# Reshaping a minibinder for Lachancea KLTH0H08756p

The target was KLTH0H08756p from Lachancea, or possibly one domain of it: MTKLRCPFAGCDSCIVSAEEGRKVVLPAEVYDKLRLALPSNQAPRSGEFSVFEDIWDFDNIGVSRQVPTEIEAAAENAQELRFTWKERPYTLGKLQKYLICADCDRGPLGIVCEILDAEGARETVNLLSLASVLA

The starting design was an 88-residue minibinder: NVTERHMEVAKRRLGLSDERSAEFQRILVDQLEGFGVEISPELLLELFRELARQGPPEGSMEEFRRWFRRELFHFLKRHSGRLRYVNQ

Folding the sequences together gives this model.
């Protein structure tokens, strides 16, 4: 079982075990729009994320209550990005919080956000950026 | 809903300096709000008891923050069925 770890120097936090079936792909522009951490300094070709419906499925994670006004505006521009999850279409909705490393307080490693199904029903999920962590 | 009385209990049981007590309170409030949960007074005292049993690290403020953030997440995860979830 592969552990996904904090990418930052001096930190060895295990964030979560990788699980098949959680992966979704968003357009790569999501990284610029949300200012997600990219430890390799290379923009990925696509935005691979793992979806967690329950925050407690992480082994260790923190959340940021304070999102800079600049990032809030960028998150508004990221709305309407589309992706497929569990073989159904969804649209990225409102950014609520950033996911960060609990141990070192750095990131962002992902987002807590709303997603909308085809009927417009909303739910909150946690999206961990796979390009923002180390395998 | 962390009260001043609860913070005085935490400070005493954990042997916290004023500086560490302030950081403890800041982190606790920030993370509870961040996770969107409320913790009952009973469960909060259970948290303090478990932290006191371990004893906070003797090192730097950074080591203290890291320890508390990790222990808080694990405690909330273990007791996730006893939390009240609030909309934000």
């Amino acid at each position: 079982m592969t552990k996904l770890r904090c990418p930052f120097a001096g930190c060895d936090s295990c964030i979560v075990s990788a699980e098949e079936g959680r992966k979704v792909v968003l357009p790569a522009e999501v990284y610029d729009k949300l200012r997600l951490a990219l430890p390799s300094n290379q923009a990925p070709r696509s935005g691979e994320f793992s979806v967690f419906e329950d925050i407690w499925d992480f082994d260790n994670i923190g959340v940021s209550r304070q999102v800079p006004t600049e990032i809030e505006a960028a998150a508004e521009n990221a709305q309407e990005l589309r992706f497929t999850w569990k073989e159904r279409p969804y649209t990225l909705g409102k950014l609520q919080k950033y996911l960060i490393c609990a141990d070192c307080d750095r990131g962002p490693l992902g987002i807590v956000c709303e997603i909308l199904d085809a009927e417009g029903a909303r739910e909150t999920v946690n999206l961990l950026s796979l390009a923002s962590v180390l395998a | 809903n962390v009260t001043e009385r609860h913070m005085e209990v935490a400070k005493r049981r954990l042997g916290l300096s004023d500086e560490r007590s302030a950081e403890f309170q800041r982190i606790l409030v920030d993370q509870l709000e961040g996770f969107g949960v409320e913790i009952s007074p009973e469960l909060l005292l259970e948290l303090f008891r478990e932290l006191a049993r371990q004893g906070p690290p003797e090192g730097s403020m950074e080591e203290f923050r890291r320890w508390f953030r990790r222990e808080l997440f694990h405690f909330l995860k273990r007791h996730s069925g006893r939390l009240r979830y609030v909309n934000q």

The target's site paired a hydrophobic patch, made of Ile55, Trp56, Phe58, Ile61 and Val63, with charged residues: acidic Asp12, Asp59, Asp103 and Asp105, and basic Arg65 and Lys97. The binder met it with helices 2 and 4 and the loop at its tail. Binder Phe35 and Phe73 lay on the patch, binder Leu76, Lys77, Ser80, Leu83 and Tyr85 gathered around target Trp56, and arginines on helix 4 faced target Asp103 and Asp105.

All structures here were computed, and every gain or loss in binding is a prediction that no experiment has checked.

## 1. D30R + H74Q

The first design, D30R + H74Q, gave a predicted gain over the start. On helix 2, binder Asp30 had formed a salt bridge with target Arg65; Arg30, with the opposite charge, paired with target Asp105 instead. On helix 4, binder His74 had only grazed target Asp59, whereas Gln74 hydrogen-bonded to its backbone.

Either new contact may have outweighed the hydrogen bond lost between binder Gln31 and the backbone of target Val63. Both swaps entered the working design.

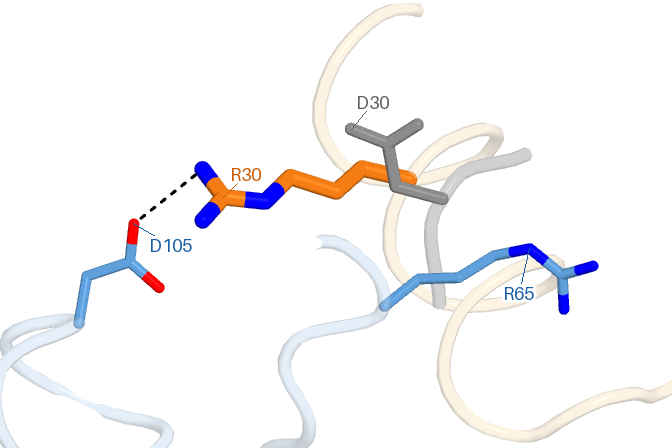
D30R beside target Arg65 and Asp105, with the old side chain gray, the new one orange and target residues blue. In every panel, a dashed line is a polar contact in that particular model; the text counts only contacts that most of the models share.

## 2. K77L + S80L

K77L + S80L brought a large predicted loss against the working design. Binder Lys77, on helix 4, had rested against target Trp56 and hydrogen-bonded to the target backbone at Trp56 and Phe58. Binder Ser80 had touched the same tryptophan from the following loop.

The variant could not be placed reliably. Leucine's side chain cannot donate hydrogen bonds and is bulkier than serine's, so either swap could have hurt.

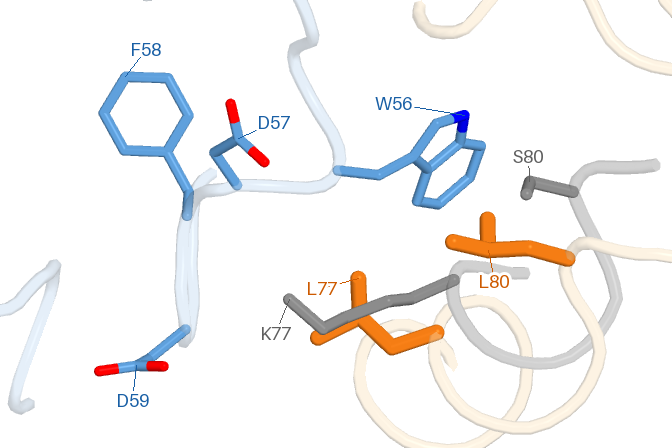
K77L + S80L with target Trp56, Asp57, Phe58 and Asp59.

## 3. R13L + E62R

Predicted binding was essentially unchanged by R13L + E62R. Neither binder position, 13 on helix 1 or 62 on helix 4, held a consistent target contact before or after, which fits the neutral result. The working design stayed as it was.

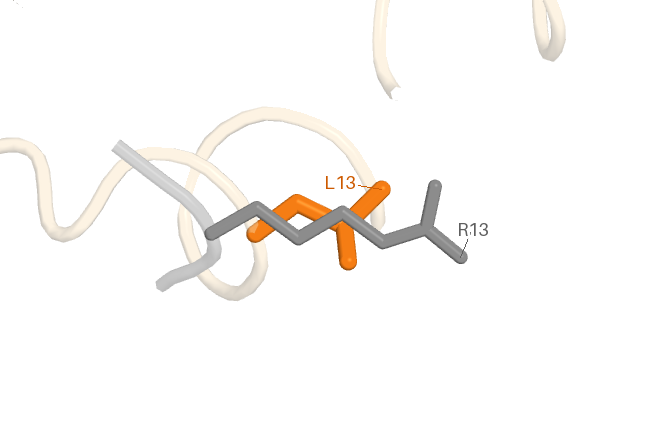
R13L, with no target residue near enough to show.

## 4. E62R + L76H

Pairing E62R with L76H produced a predicted loss. This time binder Arg62 sat near target Arg106, where like charges could repel. On helix 4, binder His76 still leaned on target Trp56 as Leu76 had, but a more polar side chain may suit that ring less well. Neither swap was kept.

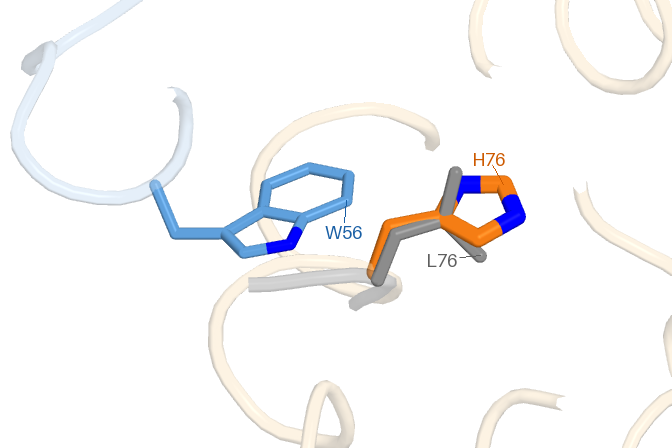
L76H next to target Trp56.

## 5. R70K + L83V

The conservative swaps R70K + L83V led to a predicted loss. Binder Arg70, on helix 4, had packed against target Asn60, while Lys70 only brushed target Asn60 and Asp103. In the binder's tail, shortening Leu83 to valine removed a light touch on target Trp56. Reduced reach at either position may have cost more than was recovered by a new contact between binder Gln88 and target Lys97.

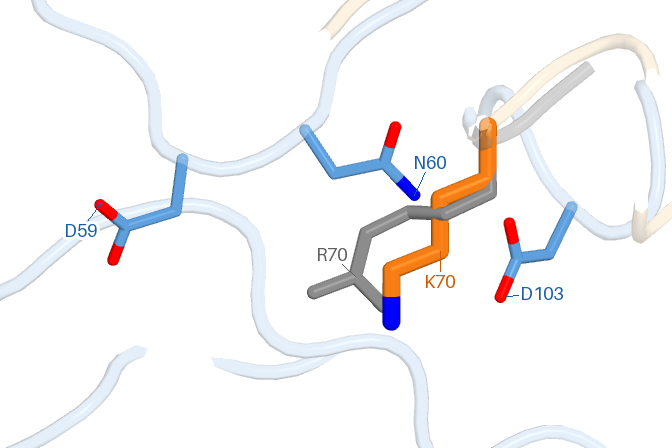
R70K with target Asp59, Asn60 and Asp103.

## 6. L76R + Y85H

A large predicted loss followed L76R + Y85H. Both binder positions had engaged target Trp56, Leu76 through packing and the tail's Tyr85 through a hydrogen bond. No trustworthy pose emerged, but arginine would put a charge in a hydrophobic contact, and histidine may be too short to reproduce tyrosine's bond.

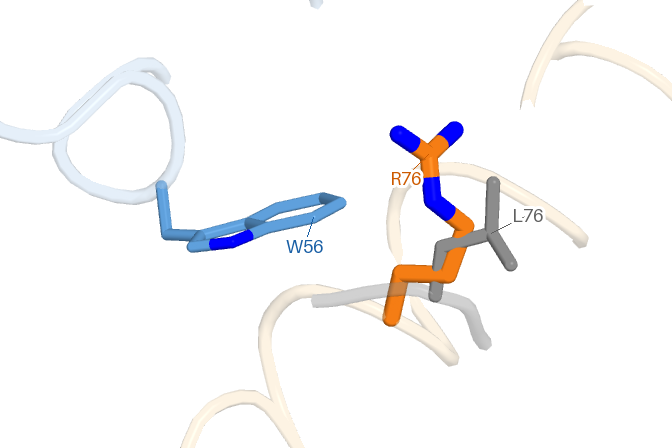
L76R beside target Trp56.

## 7. F35D + R69H

F35D + R69H came out as a large predicted loss, with no dependable model of the complex. From helix 2, binder Phe35 had covered target Ile55, Trp56 and Val63. From helix 4, binder Arg69 had touched target Ala102, hydrogen-bonded to the backbone of target Asp103 and formed a salt bridge with target Asp105.

Burying aspartate against hydrophobic residues is usually costly, and histidine lacks arginine's reach and steady charge. Both swaps were plausible causes.

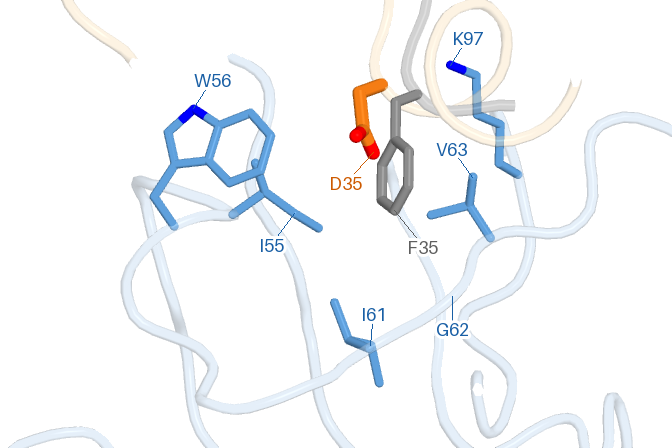
F35D among target Ile55, Trp56, Ile61, Gly62, Val63 and Lys97.

## 8. F73E + L76F

For F73E + L76F, the predicted loss was large. Binder Phe73, on helix 4, had nestled against target Trp56 and the target loop from Phe58 to Ile61, with binder Leu76 also on the tryptophan. The new binding geometry was uncertain. Glutamate would replace a broad ring with a charge close to target Asp59, and phenylalanine at binder position 76 might crowd its neighbours.

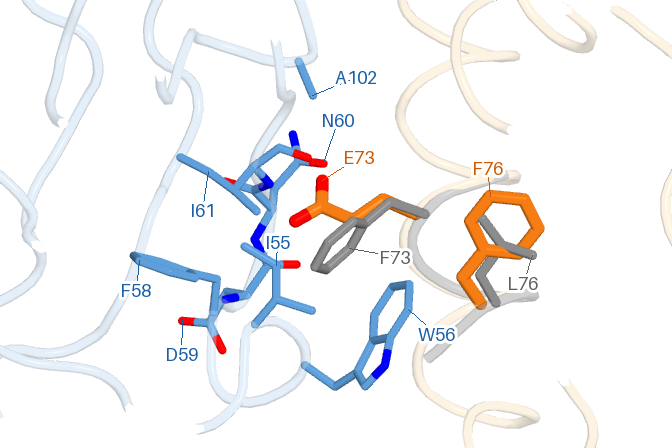
F73E + L76F laid onto the earlier design's pose, with target residues including Trp56, Phe58, Asp59 and Ile61.

## 9. F35M + K77Y

Swapping in F35M + K77Y resulted in a large predicted loss, and the binder found no convincing placement. Methionine kept binder position 35 hydrophobic, but without the flat ring that had lain on target Ile55, Trp56 and Val63. A rigid tyrosine probably could not copy binder Lys77's bonds to the target backbone at Trp56 and Phe58. The two effects could not be separated.

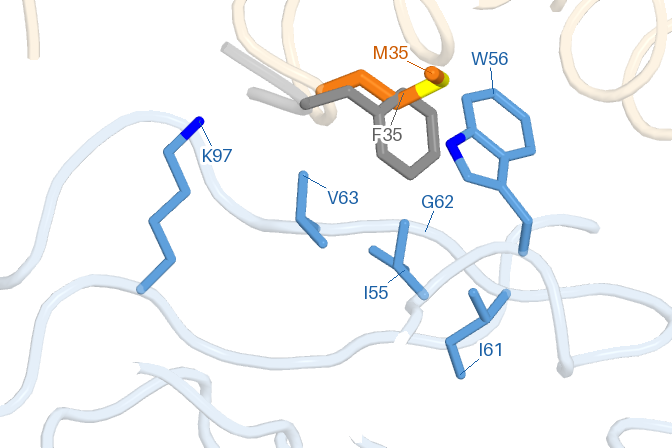
F35M with target Ile55, Trp56, Ile61, Gly62, Val63 and Lys97.

## 10. F73N + L76M

The design carrying F73N + L76M showed a large predicted loss, and its pose was too uncertain to read. Small, polar asparagine seemed a poor substitute for binder Phe73 against target Trp56, Phe58 and Ile61. That suggested the missing ring mattered even without an added charge, although methionine at binder position 76 may also have disturbed packing on the tryptophan.

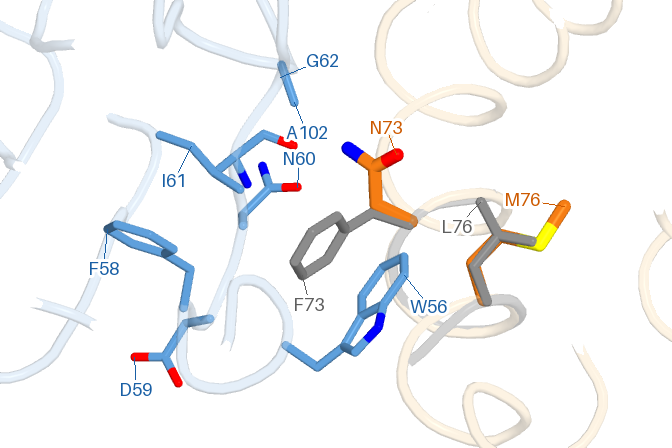
F73N + L76M laid onto the earlier design's pose, with target residues including Trp56, Phe58, Asn60 and Ile61.

## 11. F73V + Y85W

With F73V + Y85W came a large predicted loss. Binder Val73 merely skimmed target Asp59, Asn60, Ile61 and Ala102, and no longer reached target Trp56 or Phe58. Binder Trp85 lost tyrosine's hydrogen bond to target Trp56 and found no lasting replacement. Valine appeared too small despite being hydrophobic, but the tail swap may have shared the blame.

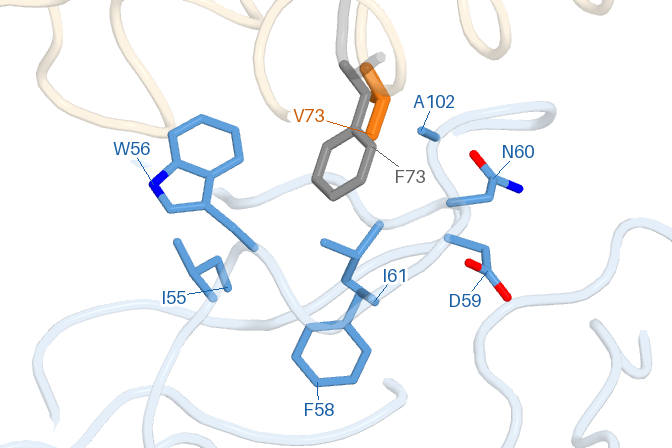
F73V with target residues including Trp56, Phe58, Asp59, Asn60 and Ile61.

## 12. Q31F + E62R

Q31F + E62R delivered a predicted gain. On helix 2, binder Gln31 had lightly touched target Gly62 and Val63, and Phe31 made similarly light contact with target Ala102. Binder Arg62 had no regular partner. Elsewhere, binder Arg66 left target Asp103 for a salt bridge with target Asp12, while binder Arg69 settled against that Asp103.

The extra hydrophobic surface or the rearranged arginines could explain the gain. Both swaps joined the working design.

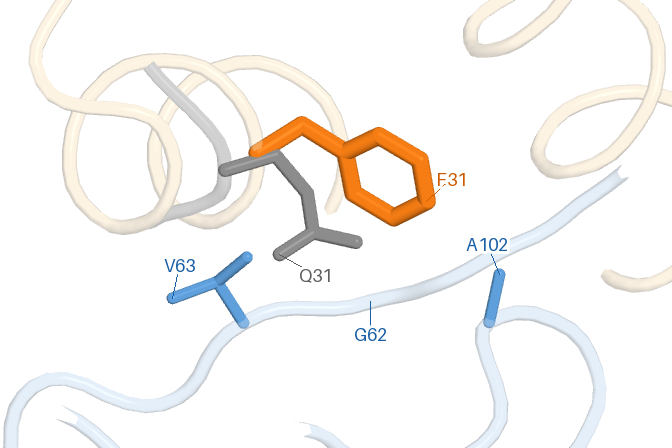
Q31F near target Gly62, Val63 and Ala102.

## 13. L83D + Y85W

Against the updated working design, L83D + Y85W registered a large predicted loss. Both tail positions let go of target Trp56, ending binder Leu83's faint contact and binder Tyr85's hydrogen bond. Binder Arg30 also came close to the like-charged target Arg65. New packing, of binder Phe35 on target Gly62 and binder Arg66 on target Asp103, apparently did not compensate.

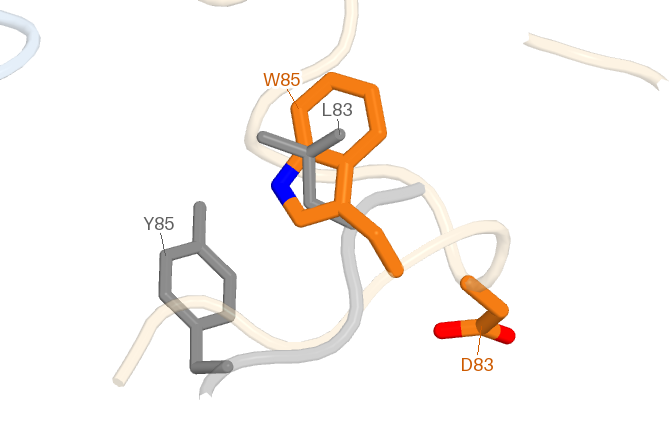
L83D + Y85W, with the old binder laid onto the new pose and no target residue close enough to draw.

## 14. L83S + Y85G

Trimming the same positions with L83S + Y85G also caused a large predicted loss. Neither small residue held on to target Trp56. The shifts elsewhere in design 13 recurred, and binder Arg69 stopped packing against target Asp103. With both tryptophan and glycine missing the hydrogen bond, tyrosine's hydroxyl looked important, though it was never changed alone.

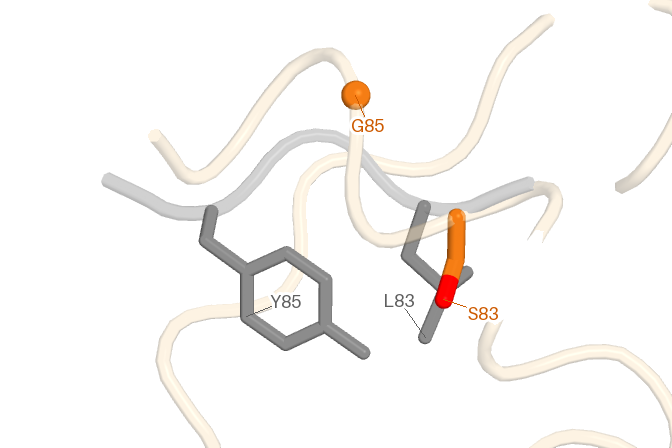
L83S + Y85G, with the old binder laid onto the new pose and no target residue within drawing range.

## 15. K77V + N87Q

K77V + N87Q yielded a large predicted loss. Binder Val77 still lay against target Trp56 but could not make lysine's hydrogen bonds to the target backbone, while tail position 87 had no stable contact either way. Binder Gln74 also lost its bond to target Asp59, and binder Arg66 traded its salt bridge with target Asp12 for packing on target Asp103.

Binder Leu83 and Tyr85 gained packing on target Trp56, so the missing polar contacts were the likelier explanation.

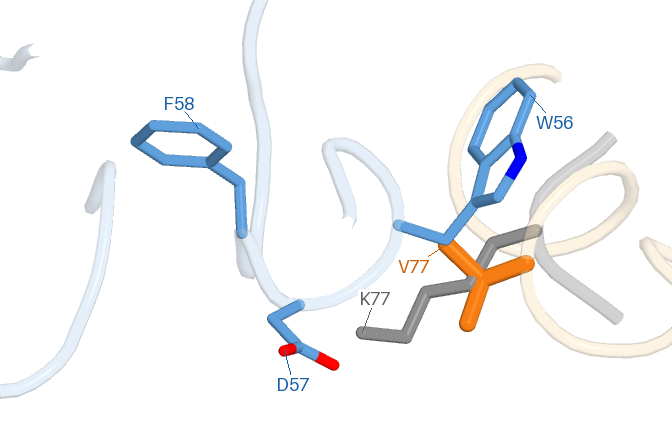
K77V beside target Trp56, Asp57 and Phe58.

## 16. E33D + F73M

The outcome of E33D + F73M was a large predicted loss. On helix 2, binder Asp33 kept glutamate's packing against target Arg65 and added a salt bridge. Binder Met73 retained target Trp56, Asn60 and Ile61 but lost target Phe58 and Asp59. The contacts pointed toward incomplete coverage by methionine, without excluding a cost from the shorter acid.

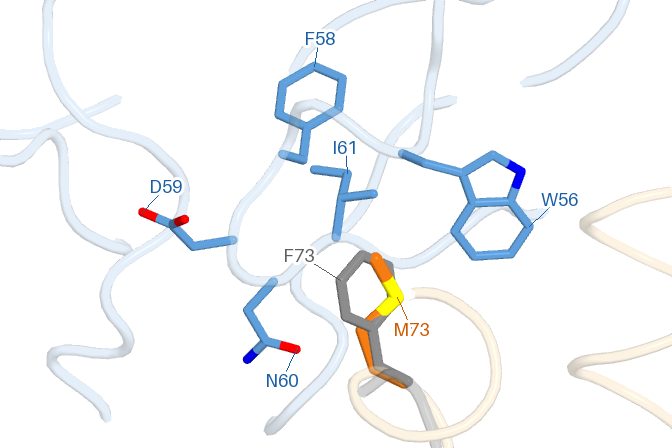
F73M with target Trp56, Phe58, Asp59, Asn60 and Ile61.

## 17. S21V + R49E

A predicted gain followed S21V + R49E. Neither binder position, 21 on helix 2 or 49 on helix 3, touched the target consistently before or after, so the contacts did not explain it. An effect on the binder's fold or overall charge was possible. Both swaps were carried into the working design.

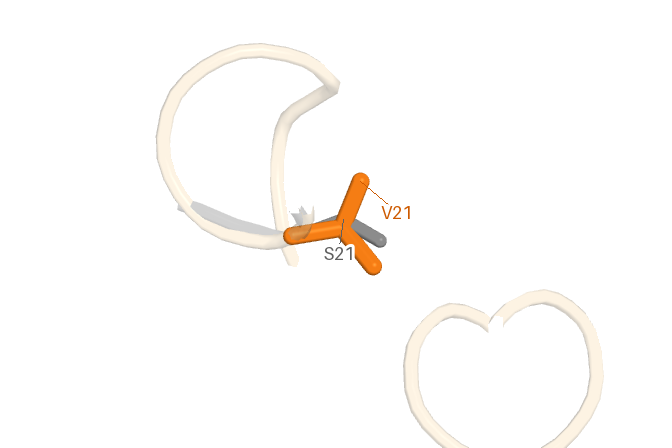
S21V, with no target residue close enough to appear.

## 18. R30K + R69N

R30K + R69N incurred a large predicted loss. Binder Lys30 preserved the salt bridge to target Asp105. Binder Asn69 packed against target Ala102 and Asp103 and hydrogen-bonded to their backbones, but gave up Arg69's salt bridge to target Asp105.

Binder Arg70 also lost its bridge to target Asp12 and its packing on target Asp103, and binder Glu33 lost a backbone hydrogen bond to target Lys97. Neutral hydrogen bonds may have been a poor exchange for charge pairing on this acidic surface.

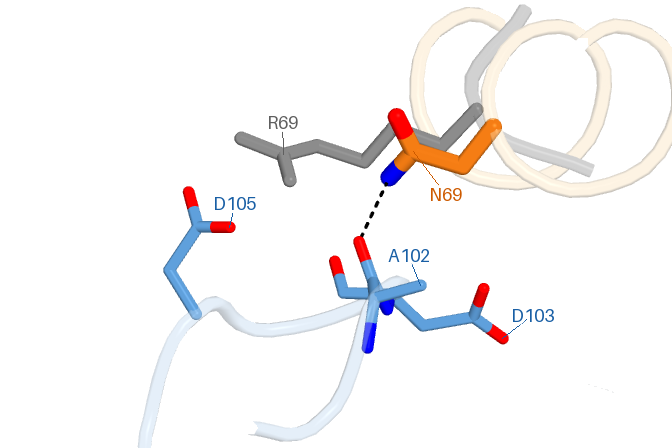
R69N with target Ala102, Asp103 and Asp105.

## 19. G36D + K77R

Introducing G36D + K77R gave a large predicted loss. In the loop after helix 2, binder Asp36 formed a salt bridge with target Lys97, which glycine had only grazed. Binder Arg77 kept lysine's contacts and added a bridge to target Asp59.

Meanwhile, salt bridges vanished between binder Glu33 and target Arg65, and from binder Arg66 and Arg70 to target Asp12. The new pairs may have pulled the binder out of alignment, or the loop may have needed glycine's flexibility.

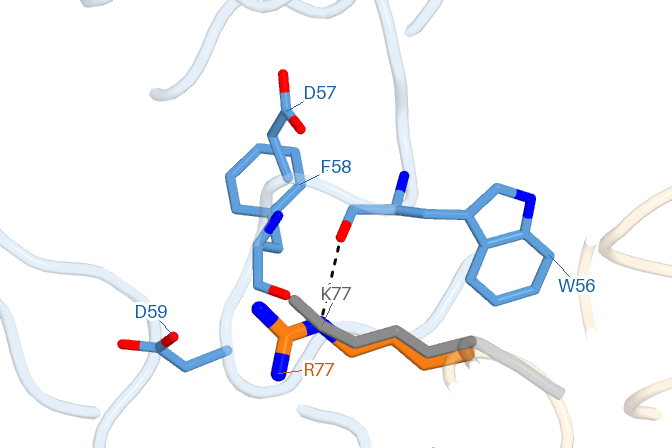
K77R with target Trp56, Asp57, Phe58 and Asp59.

## The final design

Design 17 was the best overall, a large predicted gain over the start with a confidently modelled interface. It carried D30R + H74Q, Q31F + E62R and S21V + R49E. In its model, binder Phe31 packed against target Ala102, and binder Arg62 hydrogen-bonded to the backbone of target Gly10.

Its sequence was: NVTERHMEVAKRRLGLSDERVAEFQRILVRFLEGFGVEISPELLLELFEELARQGPPEGSMREFRRWFRRELFQFLKRHSGRLRYVNQ

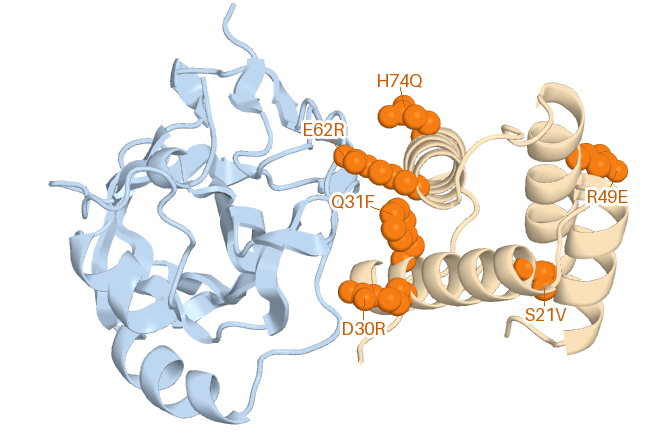
The final complex, with the target pale blue, the binder pale orange and side chains that differ from the start as orange spheres.

## What this target wants from a binder

Because the swaps came in pairs, preferences at single positions remain inferences. The predictions favored phenylalanine at binder positions 35 and 73, covering the target's hydrophobic patch. Around target Trp56, they favored binder Leu76 for packing, Lys77 for bonds to the target backbone, a small Ser80, and Tyr85 for its hydrogen bond.

Toward target Asp12, Asp103 and Asp105, they favored long, positive side chains, with arginine at binder positions 30, 66, 69 and 70. Binder Gln74 added a bond to the backbone of target Asp59, binder Glu33 paired with target Arg65, and binder Phe31 covered target Ala102.

The predictions argued against replacing binder Phe35 or Phe73, even with other hydrophobic residues, against exchanging binder Lys77 or Tyr85, and against removing the charge at binder position 69. They also disfavored designs that gained new salt bridges while losing the existing ones to target Asp12.